User: How can a binder grip a small patch where hydrophobic side chains sit among both positive and negative charges? The target is a HicA family toxin of a type II toxin-antitoxin system from Alphaproteobacteria, and the binder is a nanobody.

Target: MADYRRDLIKILKASGCEFVRQANGSHELWQSPISGKRFVVQHDLRSRKSANNILKQAGIDEAF

Starting design: QVQLVESGGGLVQAGGSLRLSCAVSGRTDSIYFVGWFRQAPGKEREFVAGIRWINDKTYVADSAKGRFTISRDNAKNSVYLQMDSLKPEDTALYYCAAFAPPDDDDDDSYRLTVYWGQGTQVTVSS

The predicted pose of the binder on its target:
């Protein structure tokens, strides 16, 4: 069963992204210095498409 | 502690080139990411280019793609921004910044400390 969360967070931290706060439903709010955007990282991240969408919001030109 | 000192700014005509340098010192082995940012008068600071410390992967903002290149010299702990085909719109104060874990935080922290340099002015005349 795929789980993208741990690998996604490694990429986010390595790219200067930072956790901002806990949001509702165990979701986390993050921000990226690259895109200047805040975005949600869900607790249960099993979809490649969802993980790649988070990378896009962060301005990180990578994909799973 | 991480310290950053920018240099290489100046006045250049449109179409010209400049190379900015960022000398990084202190606890350089803890750094995750170094980026160049710029701020023009009356505008918000914006990302220009960055380099991931662990594997040298680079990112360049859309406004600078094809014109600016970021690179690193590990022996000198320096990060460079080569700026070619400069436009008046590139006129700004340019900062380098290092993103690192907080000094007093544990391994599970998602938080970062950002260390900024004092900036170097780039002015592009038409």
């Amino acid at each position: 069963m795929a789980d993208y969360r741990r690998d996604l967070i490694k990429i986010l931290k390595a790219s200067g992204c930072e956790f901002v706060r806990q949001a509702n439903g165990s979701h986390e709010l993050w921000q990226s210095p690259i895109s200047g955007k805040r975005f949600v990282v869900q607790h249960d991240l099993r979809s490649r498409k969802s993980a790649n969408n988070i990378l896009k919001q962060a301005g990180i030109d990578e994909a799973f | 502690q991480v310290q950053l000192v920018e240099s290489g700014g100046g006045l250049v005509q449109a179409g010209g080139s400049l190379r900015l340098s960022c000398a990084v010192s202190g606890r350089t082995d803890s750094i995750y990411f170094v980026g160049w940012f710029r701020q023009a008068p009356g505008k918000e600071r914006e990302f220009v280019a960055g380099i991931r410390w662990i594997n040298d992967k680079t990112y360049v903002a859309d406004s600078a793609k094809g014109r600016f290149t970021i690179s690193r010299d590990n022996a000198k702990n320096s990060v460079y921004l080569q700026m070619d085909s400069l436009k008046p719109e590139d006129t700004a104060l340019y900062y380098c910044a290092a993103f690192a874990p907080p000094d007093d935080d544990d391994d599970d922290s998602y938080r970062l400390t950002v260390y900024w340099g004092q900036g170097t002015q780039v002015t592009v005349s038409s």

Reply: It has to cover the nonpolar surface without burying charges that lack a partner. Here the target presents a helix carrying K13, A14 and S15, then G16 and a strand with E18 and F19. Nearby loops supply nonpolar P33, I34 and I60, and acidic D61 and E62. Numbering is sequential along each chain and follows no antibody scheme. All structures and outcomes here are computed, and none is backed by experiment.

User: What happens in the first trial, with Y32E and F33V in the binder's CDR1?

Reply: Y32 rests against the target's K13 and A14, while F33 covers S15, G16 and I34. The variant is predicted to bind much worse and has no reliable placement on the target. Losing both rings probably removes important packing, though their effects cannot be separated. The starting sequence remains the working design.

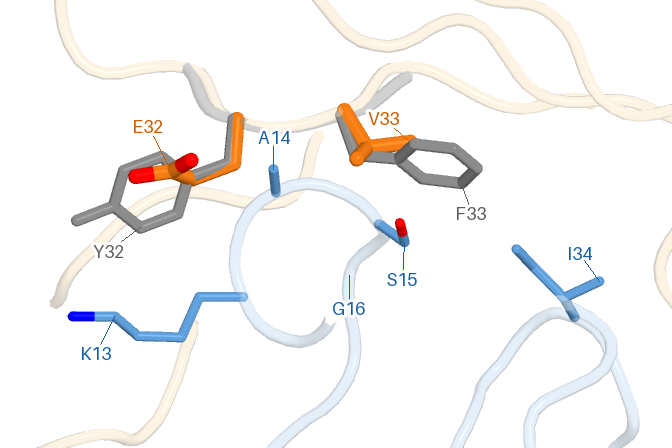
Y32E and F33V overlaid on the earlier pose near target K13, A14, G16 and I34, with old side chains gray, new ones orange and target residues blue. Only one of the repeated predictions is pictured each time, with dashes for its possible hydrogen bonds; a bond that most other predictions lack is treated as absent in the text.

User: What about R111D and L112K in CDR3?

Reply: R111 has no consistent target partner, and L112 lies against the target's G16 and E18. Computed binding drops sharply, so neither mutation is kept. No dependable pose emerges. Lysine might seem suited to E18, but leucine's nonpolar packing may matter more, and the charge reversal at 111 could also contribute.

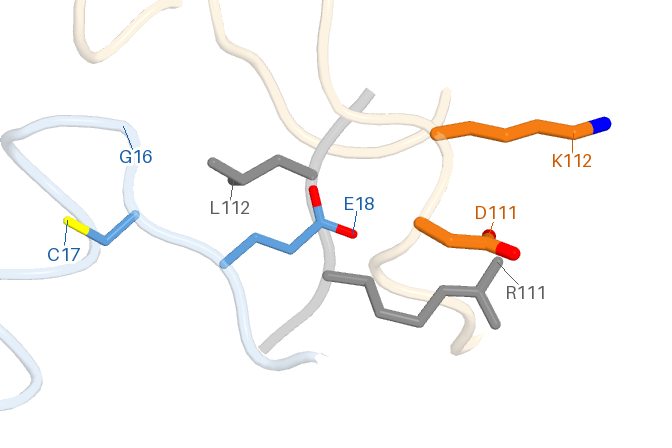
R111D and L112K overlaid on the earlier pose beside target G16, C17 and E18.

User: And exchanging the CDR1 rings, with Y32F and F33Y?

Reply: The original pair spans the target's K13 to G16, with F33 also reaching I34. The modelled interaction gets far weaker, its geometry becomes uncertain, and the working design stands. Perhaps position 33 has no room for a hydroxyl, although the one removed from 32 is not tested separately.

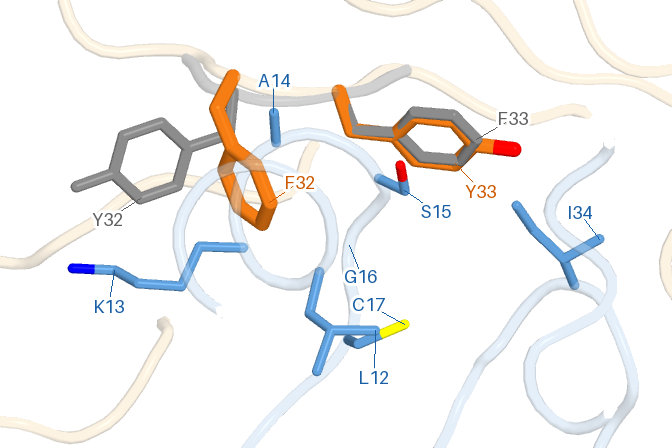
Y32F and F33Y superimposed on the earlier pose, with target L12 through C17 and I34.

User: How does F33Y fare alongside F99R?

Reply: Both phenylalanines touch the target's G16, with F33 extending to S15 and I34, and F99, in CDR3, to P33. Predicted affinity falls steeply, and the pair is dropped. There is no trustworthy pose, but adding polarity and charge plausibly disrupts a snug nonpolar contact.

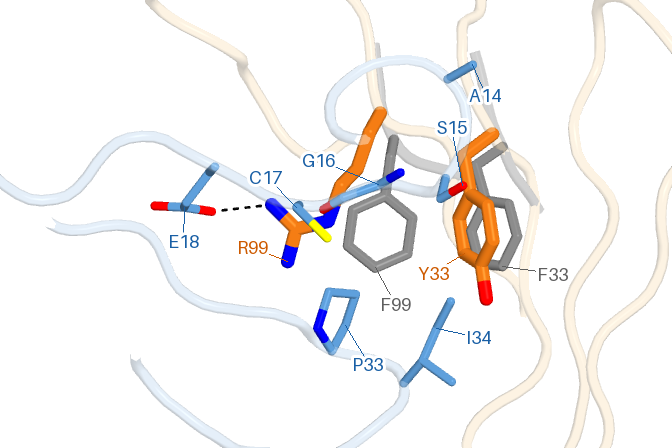
F33Y and F99R near target G16, E18, P33 and I34.

User: What do F33N and Y59K do?

Reply: F33 shares the target's I34 with Y59 of CDR2, which also touches I60 and hydrogen bonds to E62. This variant is predicted to bind far worse, cannot be placed with confidence, and is discarded. Stripping both rings from around I34 probably costs more than a lysine near E62 could repay.

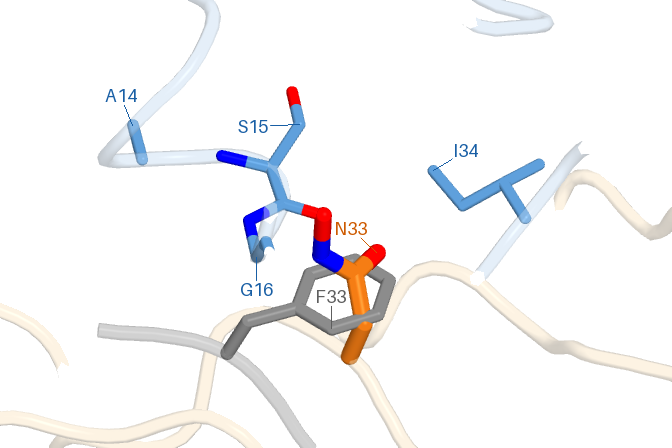
F33N beside target A14, S15, G16 and I34.

User: What about F99L alone?

Reply: F99 lies over the target's G16 and P33. With leucine, computed binding goes down greatly and no convincing pose remains, so F99 stays. Hydrophobicity alone seems insufficient. A flat ring can lie against glycine's exposed backbone and proline's ring in a way that branched leucine may not.

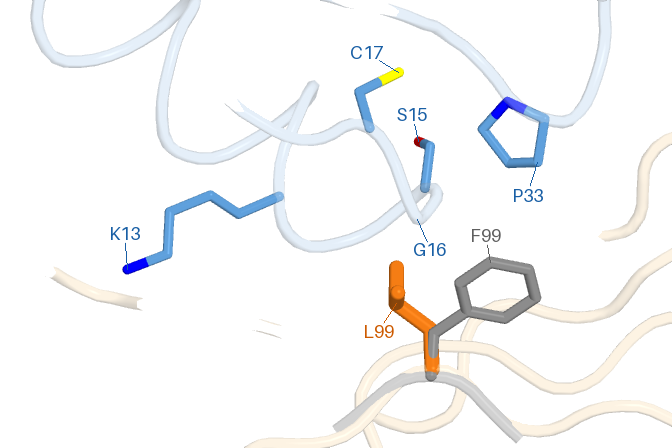
F99L overlaid on the earlier pose near target S15, G16 and P33.

User: How do Y32N and P101D compare with the working design?

Reply: Y32 contacts the target's K13 and A14, whereas P101 in CDR3 has no regular partner. Predicted affinity rises, and both mutations enter the working design. N32 still touches K13, and D101 forms a salt bridge with it, while the binder's K57 loses contact with target E62. The new charge pair is a plausible cause, but neither mutation is tested alone.

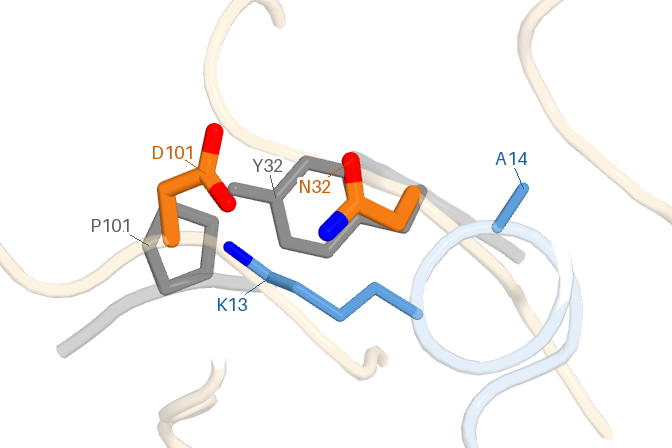
Y32N and P101D with target K13 and A14.

User: What does L112Y do on that background?

Reply: L112 now sits against the target's K13, G16 and E18. The modelled interaction gets weaker, so leucine is retained. Y112 keeps K13 and E18 but meets C17 in place of G16, and the binder's F33 picks up target A14. The larger ring may fit less closely beside the glycine.

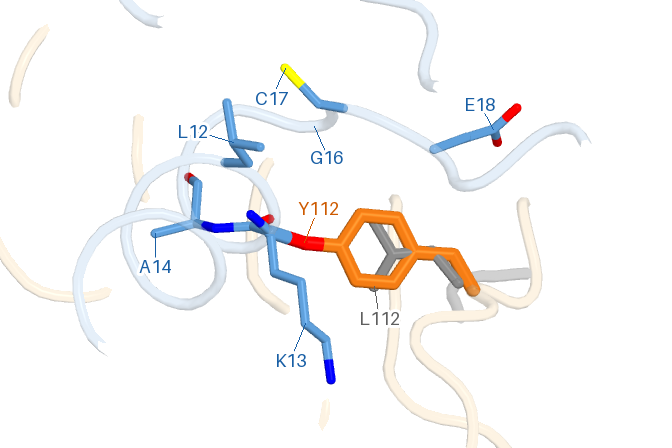
L112Y among target K13, G16, C17 and E18.

User: And R52L with L112D?

Reply: R52 in CDR2 touches the target's A14, hydrogen bonds to S15 and forms a salt bridge with E62. L112 meets K13, G16 and E18. Computed binding plunges, leaving no reliable pose, and neither mutation carries forward. Leucine cannot replace arginine's polar bonds, and aspartate may repel E18, so either could be responsible.

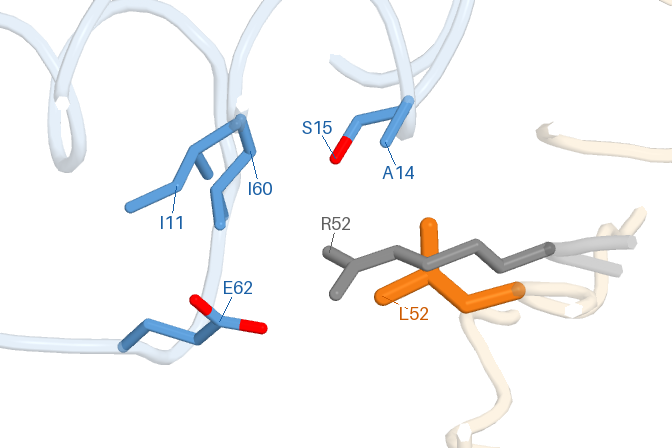
R52L near target A14, S15, I60 and E62.

User: What happens with F99R by itself?

Reply: In the working design, F99 contacts the target's G16, E18 and P33. The variant is predicted to bind much worse and is set aside. Yet R99 still touches G16 and P33, hydrogen bonds to the G16 backbone and makes a salt bridge with E18. These contacts do not explain the loss. Possibly they fail to repay the cost of pulling arginine out of water.

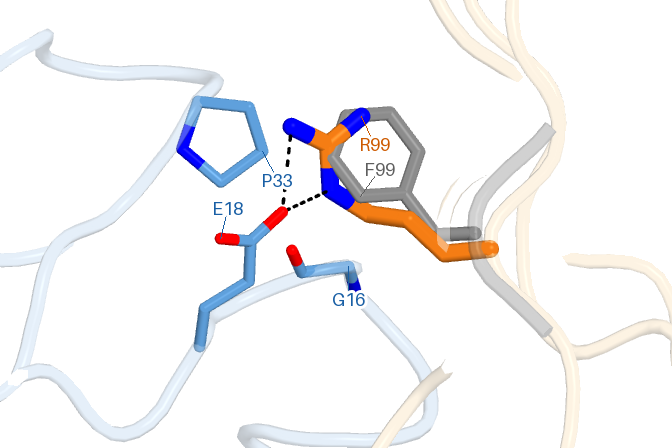
F99R with target G16, E18 and P33.

User: And F99Y?

Reply: The same phenylalanine is replaced, over the target's G16, E18 and P33. The modelled interaction gets stronger, and Y99 joins the working design. It keeps those neighbors, while the binder's Y59 regains a contact with target I60. Tyrosine preserves the flat ring and may suit the polar edge near E18, though no new hydrogen bond appears.

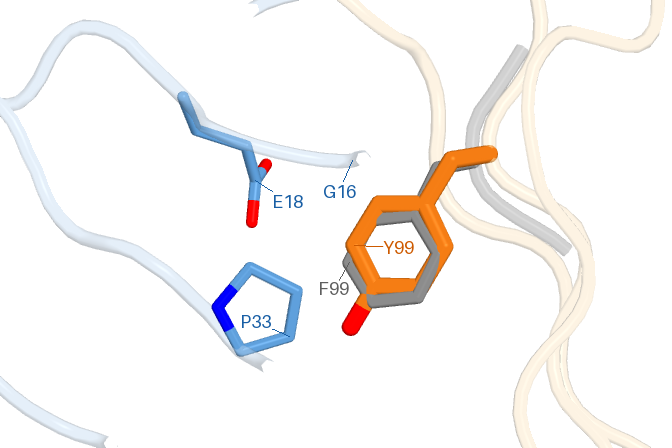
F99Y against target G16, E18 and P33.

User: What follows from K57Y with Y99R?

Reply: K57 in CDR2 now forms a salt bridge with the target's D61, and Y99 covers G16, E18 and P33. Predicted affinity falls a long way, with no credible pose, and the working design is unchanged. This agrees with the earlier arginine results at 99, so it says little about K57Y itself.

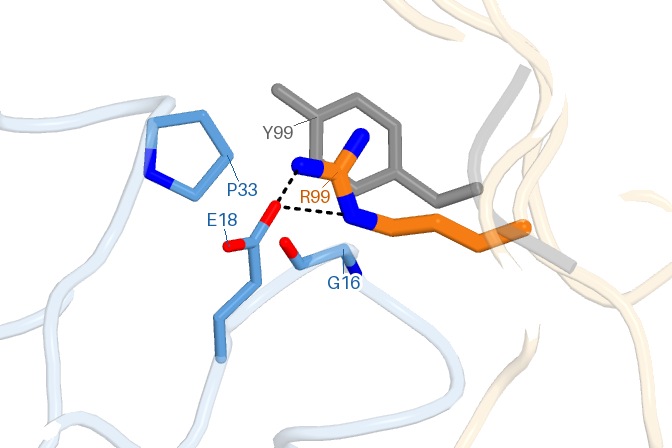
Y99R beside target G16, E18 and P33.

User: How about P102S and Y110K in CDR3?

Reply: P102 makes no lasting contact. Y110 hydrogen bonds to the target's R5 and E28 and leans on F19, E28 and W30. Computed binding goes up, and both mutations are kept. K110 retains that packing and forms a salt bridge with E28, despite lying near positive R5. S102 has no steady partner, and the binder's F33 gains target A14. Lysine's long chain and charged tip may suit this mixed surface, but replacing proline could also help the loop settle.

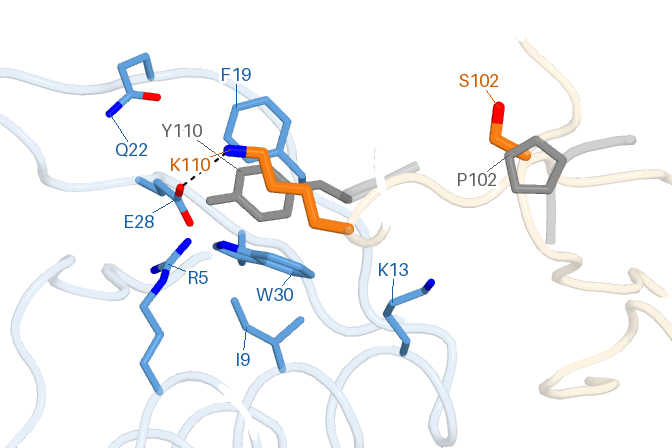
P102S and Y110K, with target R5, F19, E28 and W30.

User: What does Y59F change?

Reply: Y59 rests on the target's I34 and I60. Predicted affinity is essentially unchanged, and the working design keeps tyrosine. F59 touches both isoleucines, suggesting that the hydroxyl is dispensable. Elsewhere, the binder's K57 gains contact with target E62, and its N32 loses K13.

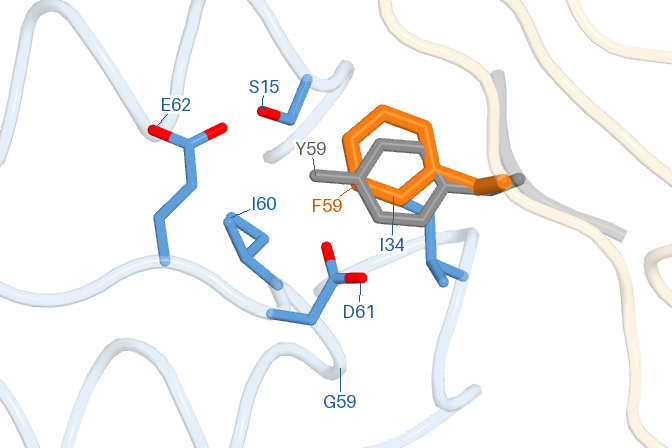
Y59F near target I34, I60, D61 and E62.

User: And Y59D?

Reply: Again the starting point is tyrosine on the target's I34 and I60. This version is predicted to bind worse and is not adopted. D59 keeps I34 and hydrogen bonds to the D61 backbone, but loses I60. Among other shifts, the binder's K57 moves its salt bridge from target D61 to E62. Reduced nonpolar coverage and an added negative charge beside an acidic loop are likely reasons.

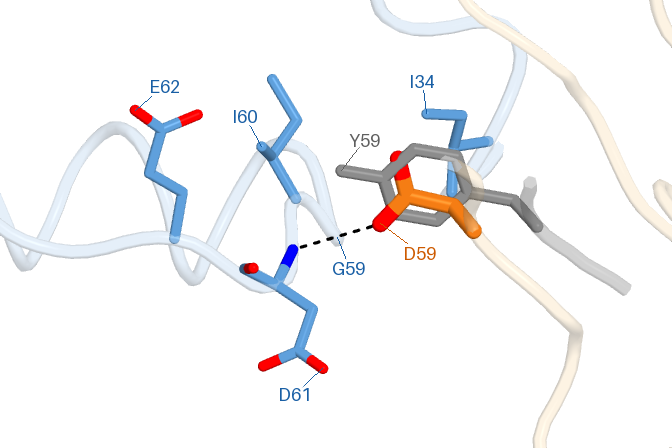
Y59D beside target I34, I60, D61 and E62.

User: What about V114N in CDR3?

Reply: V114 only grazes the target's E18. The modelled interaction gets stronger, and the mutation is kept. N114 lies against E18 and hydrogen bonds to it, which valine's side chain cannot do and which probably helps. Other contacts shift too. The binder's R111 gains a salt bridge with target E28, and F33 reaches target P33. K110 leaves the target's R5 and F19 and takes over from binder S109 in making a backbone hydrogen bond to K13.

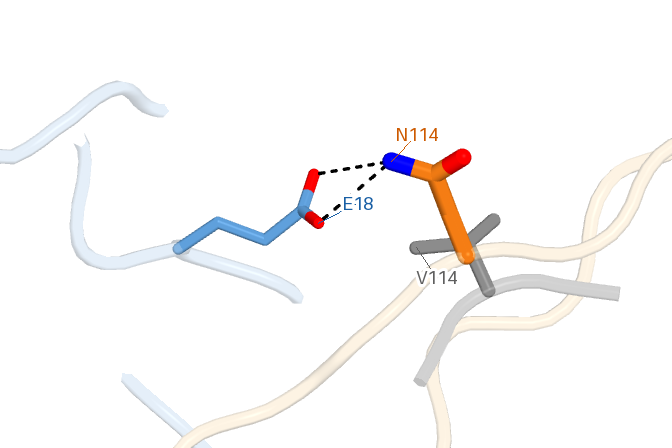
V114N with target E18.

User: Which design comes out best overall?

Reply: The one carrying Y32N, F99Y, P101D, P102S, Y110K and V114N. It is predicted to bind far better than the start, with a confidently modelled interface.

Final design: QVQLVESGGGLVQAGGSLRLSCAVSGRTDSINFVGWFRQAPGKEREFVAGIRWINDKTYVADSAKGRFTISRDNAKNSVYLQMDSLKPEDTALYYCAAYADSDDDDDDSKRLTNYWGQGTQVTVSS

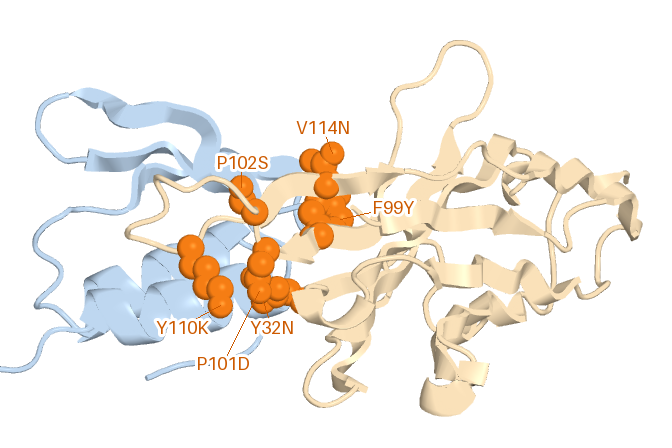
The whole final complex, with the target pale blue, the binder pale orange and side chains that differ from the start as orange spheres.

User: What does this target want from a binder?

Reply: The predictions favor an aromatic center over the target's G16, P33 and I34. Binder position 99 does best with tyrosine, followed by phenylalanine, and position 59 accepts either ring against target I34 and I60. Framework F37 and F47 also cover P33 but are untested. F33 looks worth preserving, although it is only ever changed alongside another residue. At 112, leucine is preferred to tyrosine.

Around that center, the predictions favor complementary polar partners: binder D101 with target K13, N114 with E18, R52 with S15 and E62, K57 with D61, and a positive side chain at 110 or 111 with E28. Of these, only N114 is supported by a single mutation.

They disfavor leucine or arginine at 99 and aspartate at 59, and, on less direct evidence, a charge at 112. In these models, added polar bonds accompany gains at the rim but do not make up for a lost central ring.